# Side-chain replacements in a minibinder for methionine–tRNA ligase

How does a small helical protein grip a surface where long, positively charged side chains lie among acidic groups, oily methionines and exposed backbone? This site on methionine–tRNA ligase from Pseudomonadota poses that problem, since polar groups that give up water need new partners. Every structure and effect on binding described here comes from computation, not experiment.

Target sequence: MIMDEISIEDFIKLDLRIAKIIKAEPVEEADKLLKLELDVGSSVTKTVFAGMKKAYDAESLINKLVVCVNNLKHRKMRFGTSEGMILAAGDDDIGIFILSPDDGAIPGMQVR

Starting binder, 84 residues: QKYFNFDLNSENAKKDFYEVDDYIVEHASFDAELISYAIANAFEDMNEEKLESVKSLIEQVKDEEDIELLEQLYDLALFIIRNQ

Each candidate is made from the running best, initially the starting binder, and compared with it.

## F30→M

Binder F30, in helix 2, hydrogen-bonds through its backbone to target D92. Does predicted binding survive F30→M intact?

Result: Yes, intact, but with no clear gain the replacement is not kept. Methionine trades that bond for contact with target D91 and I96, while binder Y18 meets target K76. These changes may roughly cancel.

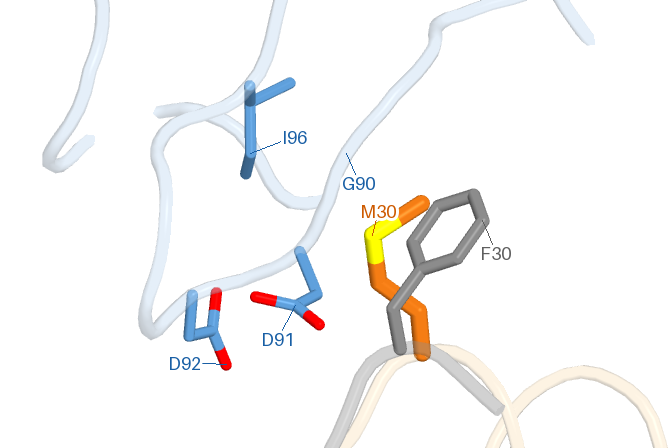
F30→M near target G90, D91, D92 and I96, with the old side chain gray, the new one orange and target residues blue. Dashes in these pictures mark polar contacts in a single prediction; the text counts only contacts that most of the models share.

## S29→T

Binder S29, in a loop, grazes target K32 and D92. Is it true, as a colleague suspects, that S29→T weakens predicted binding?

Result: No, it is comparable, and serine stays. Threonine rests against target D92, and binder D22 gains a hydrogen bond to the backbone of target R78. An extra methyl group seems tolerated here.

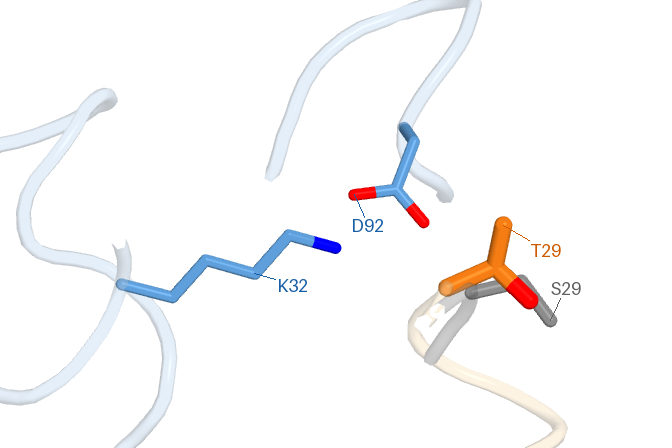
S29→T beside target K32 and D92.

## E68→I

Binder E68, in helix 4, has no lasting contact with the target. Where does E68→I stand relative to the running best in predicted binding?

Result: Level with it, so it is not carried forward. Isoleucine also stays clear of the target, which probably explains why losing the charge matters little.

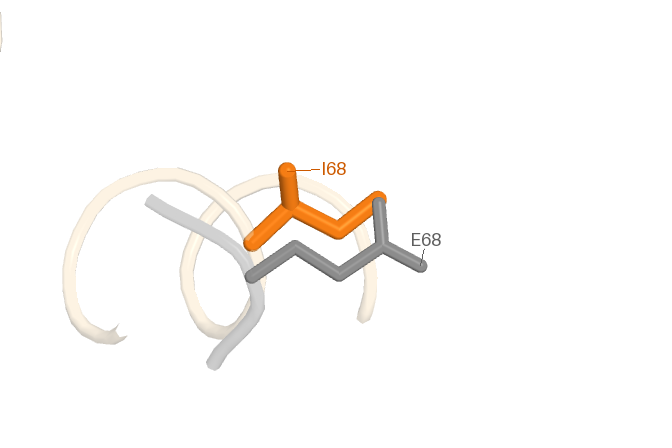
E68→I, with no target residue near enough to show.

## N41→V/K50→L

Binder N41, in helix 2, brushes target K73 and H74, while binder K50, in helix 3, lies near the like charge of target K73. Does modelled binding hold up under N41→V/K50→L?

Result: Yes, it is about the same, and neither replacement is kept. Valine leans on target K73, and leucine makes no stable contact. Binder F30 reaches target G90, but binder E26 leaves target F79 and binder H27 loses its hydrogen bond to target D31. Relief from repulsion may offset such losses.

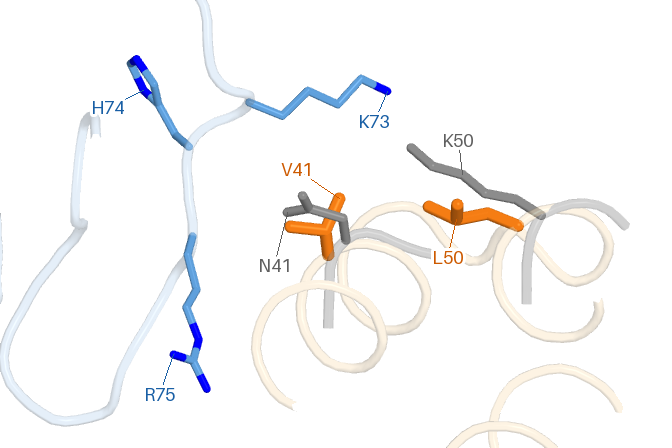
N41→V/K50→L with target K73, H74 and R75.

## D22→N/E33→D

Binder D22, in helix 1, lies against target R78, and binder E33, in helix 2, forms a salt bridge with target R75. Would a colleague be justified in expecting poorer binding from D22→N/E33→D?

Result: No, it is predicted to bind more strongly and becomes the running best. Asparagine keeps the contact with target R78 and adds a hydrogen bond to its backbone, while the shorter aspartate preserves the salt bridge. An amide can donate a hydrogen bond where a carboxylate cannot, which may help, but neither replacement is tested alone.

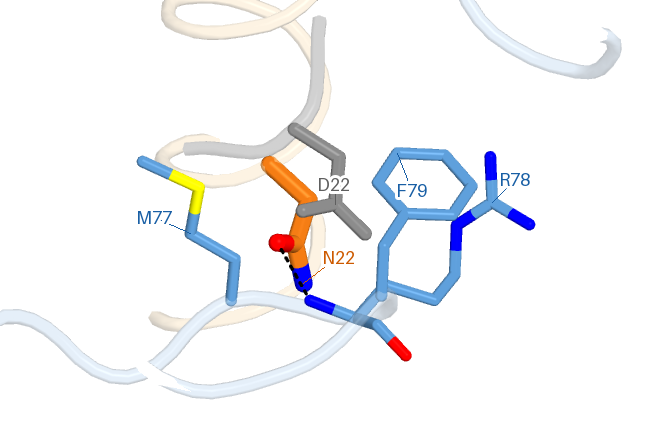
D22→N beside target M77, R78 and F79.

## L57→Y

Binder L57, in helix 3, nestles against target M3. Where do the predictions place L57→Y against the running best?

Result: Behind it. Tyrosine still meets target M3 and binder F30 reaches target G90, but binder N22 loses its hydrogen bond to target R78. The larger ring may fit less well and disturb the binder's seating.

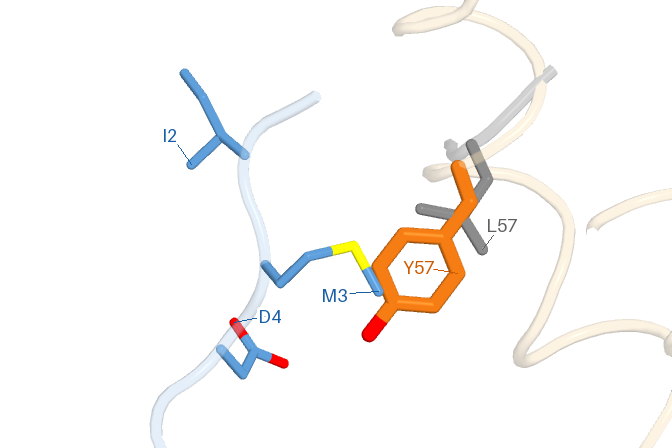
L57→Y with target I2, M3 and D4.

## D31→L

Binder D31, in helix 2, rests against target M1. Does computed binding come through D31→L intact?

Result: No, it weakens greatly. Although leucine might seem a natural partner for methionine, it finds no lasting target contact, and the binder shifts position. The short, polar aspartate may help maintain the original arrangement.

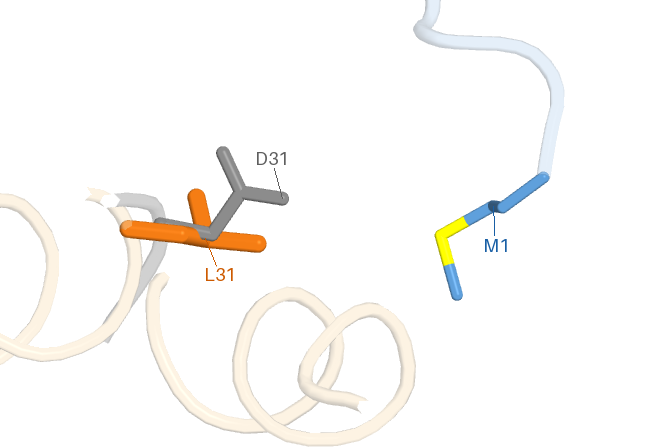
D31→L near target M1.

## L57→V

Binder L57 still supplies helix 3's contact with target M3. Is it true that L57→V is predicted to bind more poorly than the running best?

Result: Yes, it is. The shorter valine only skims target M3, although binder F30 gains contact with target G90. With tyrosine also unfavorable, leucine's size and shape appear well matched to this spot.

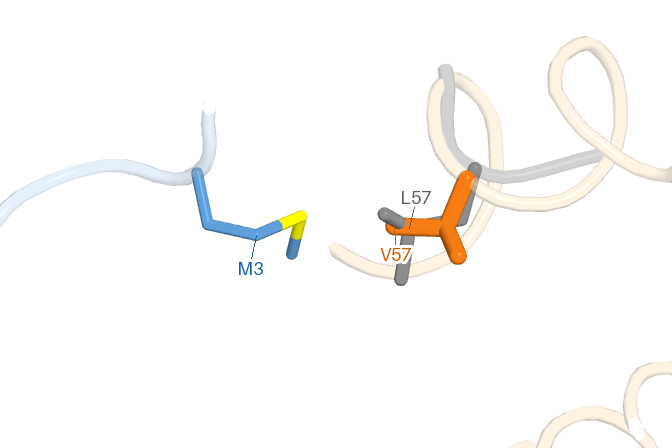
L57→V beside target M3.

## N41→V

Binder N41 lightly touches target K73, and this time binder K50 stays in place. How does N41→V alone compare with the running best in modelled binding?

Result: It falls behind. Valine presses against target K73, and binder E26 gains a backbone hydrogen bond with target D31, so the contacts do not explain the decline. K50→L may have compensated earlier, but that candidate also differs at binder positions 22 and 33.

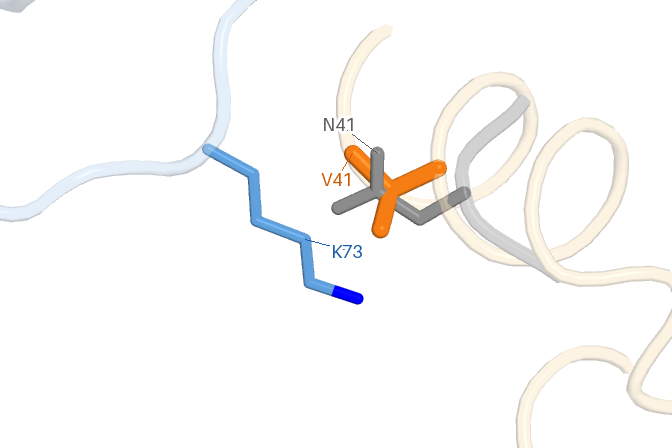
N41→V beside target K73.

## Y37→R

Binder Y37, in helix 2, lies against target L72, R75 and M85 and hydrogen-bonds to the backbone of target K73. Does predicted binding withstand Y37→R?

Result: No, it weakens. Arginine retains only the contact with target R75, bringing like charges together. Repulsion and the loss of tyrosine's packing and hydrogen bond probably all contribute.

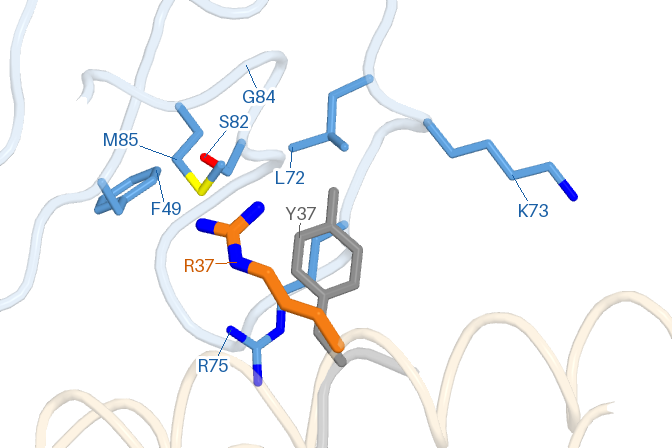
Y37→R among target L72, K73, R75 and M85.

## V25→A

Binder V25, in helix 1, sits against target M77. A colleague expects V25→A to bind more poorly than the running best. Do the predictions agree?

Result: No, computed binding is stronger, and this becomes the running best. Alanine only brushes target L33, R75 and M77. Binder Y18 gains contact with target K76, while binder N22 and S36 lose hydrogen bonds to target R78 and R75, respectively. A smaller side chain may ease crowding, though the contacts offer no clear explanation.

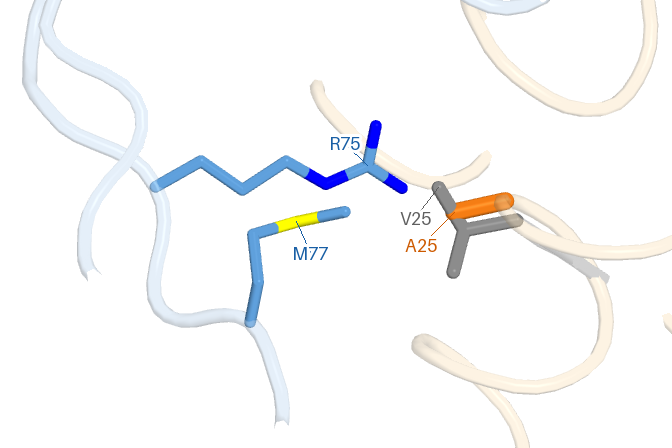
V25→A near target R75 and M77.

## S29→R

Binder S29 makes only glancing contact with target K32 and D92 from its loop. Where does S29→R stand in predicted binding?

Result: Behind the running best. Arginine forms salt bridges with target D92 and D93. Despite further gains elsewhere, binder H27 and Q60 lose hydrogen bonds to target D31 and I2, respectively, and binder D31 leaves target M1. Accommodating the long side chain may cost more than the new ion pairs return.

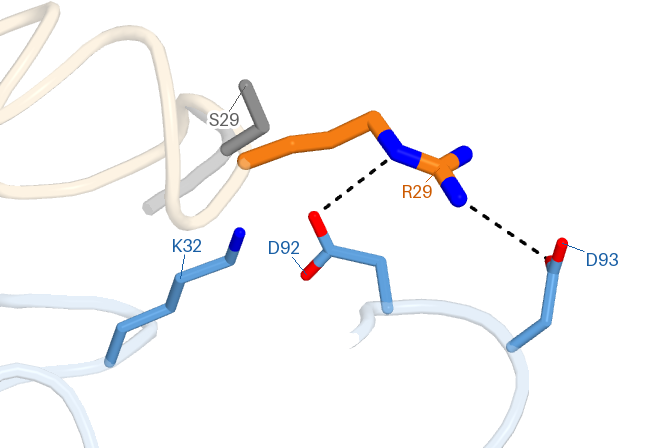
S29→R with target K32, D92 and D93.

## E26→L

Binder E26, in helix 1, touches target A30 and F79, shares a backbone hydrogen bond with target K32 and forms a salt bridge with target R78. Does modelled binding survive E26→L intact?

Result: No, it drops sharply. Leucine contacts target E29, A30 and F79, and its backbone bond moves to target D31. The salt bridge disappears, which is the likely cost, even though binder N22 and S36 recover their hydrogen bonds.

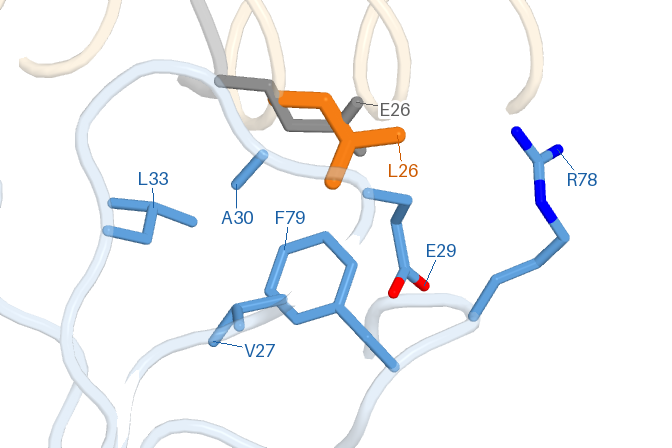
E26→L among target E29, A30, R78 and F79.

## A28→G/S36→A

Binder A28, in the loop, hydrogen-bonds through its backbone to target K32, while binder S36, in helix 2, grazes target R75. Is it true, as a colleague thinks, that A28→G/S36→A lowers predicted binding?

Result: Yes, it does. Both contacts persist, so they do not account for the loss. Glycine may loosen the loop, but its effect cannot be separated from that of removing the serine hydroxyl.

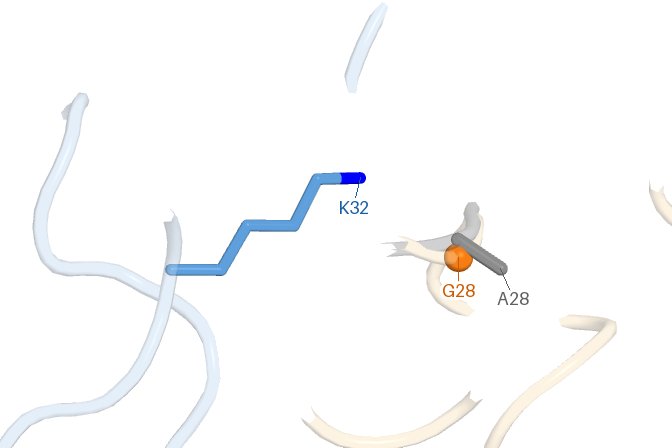
A28→G beside target K32.

## N22→W/S29→K

Binder N22 lies against target M77 and R78, and binder S29 skims target K32 and D92. Where does N22→W/S29→K fall relative to the running best in computed binding?

Result: Far behind. Tryptophan meets target R78 and F79, and lysine meets target D92. Binder E26 loses its salt bridge to target R78 and its contact with F79, and lies near the like charge of target D31. The bulky ring may displace this glutamate, though either replacement could contribute.

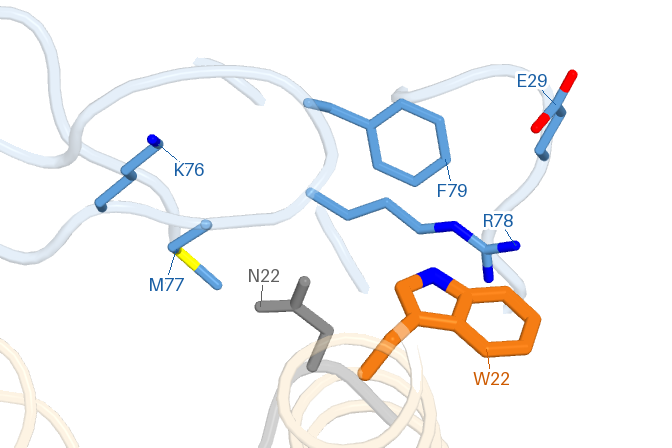
N22→W with target M77, R78 and F79.

## F30→M/N41→Y

In helix 2, binder F30 now just brushes target K32 and D92, and binder N41 grazes target K73. Is predicted binding preserved after F30→M/N41→Y?

Result: No, it is much weaker. Methionine touches target I96 and bonds through its backbone to target D92. Tyrosine contacts target L72 and K73, hydrogen-bonding to the latter's backbone. These added contacts leave the loss unexplained. The earlier neutral F30→M casts suspicion on tyrosine, but that comparison involves a different running best.

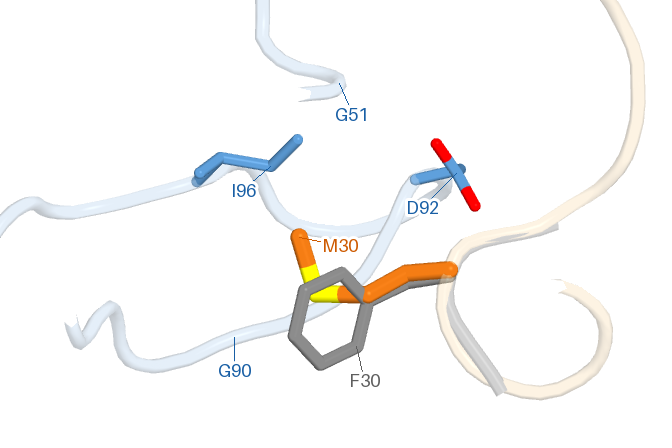
F30→M near target G51, G90, D92 and I96.

## A40→Y

Binder A40, in helix 2, makes no sustained contact with the target. Is it true that A40→Y is expected to bind more poorly than the running best?

Result: No, predicted binding is stronger, and the replacement is kept. Tyrosine lies against target R75 and K76 and hydrogen-bonds to the latter's backbone. Binder Y18 gives up target K76, while binder N22 regains its bond to target R78. The ring probably fills unused space beside the hydrocarbon stems of the basic side chains.

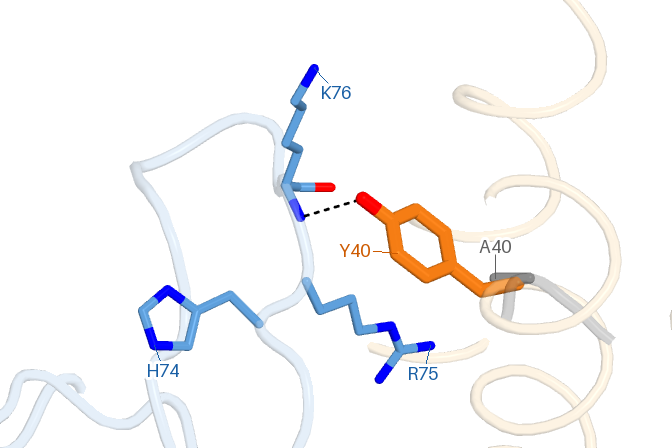
A40→Y with target H74, R75 and K76.

## D22→N/V25→A/E33→D/A40→Y

The best design overall combines these replacements. Its interface is confidently modelled, and its predicted binding is far better than the starting binder's.

Final sequence: QKYFNFDLNSENAKKDFYEVDNYIAEHASFDADLISYAIYNAFEDMNEEKLESVKSLIEQVKDEEDIELLEQLYDLALFIIRNQ

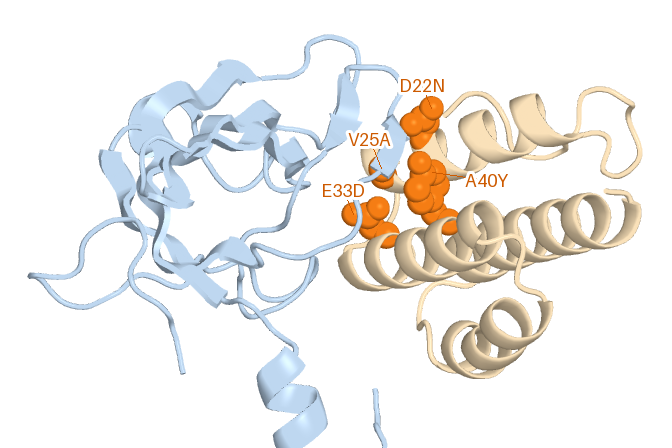
The final complex, with the target pale blue, the binder pale orange and side chains that differ from the start as orange spheres.

## What this target wants from a binder

The predictions favor acids facing the target's basic residues: binder D21 and D33 at target R75, binder D45 at target K73, and notably binder E26 at target R78. They also favor tyrosines at binder positions 37 and 40, which combine packing with hydrogen bonds to the target's backbone. Binder N22 reaches that backbone too, although its benefit is seen only together with D33.

Elsewhere on the binder, the predictions prefer a small alanine at 25, aspartate at 31 against target M1, and leucine at 57 against target M3. They disfavor leucine in place of the acids at 26 and 31, arginine at 29 or 37, and valine alone at 41. Tryptophan at 22, glycine at 28 and tyrosine at 41 are suspect, but only from paired replacements. A new contact seems most promising when it leaves the existing salt bridges and overall fit undisturbed.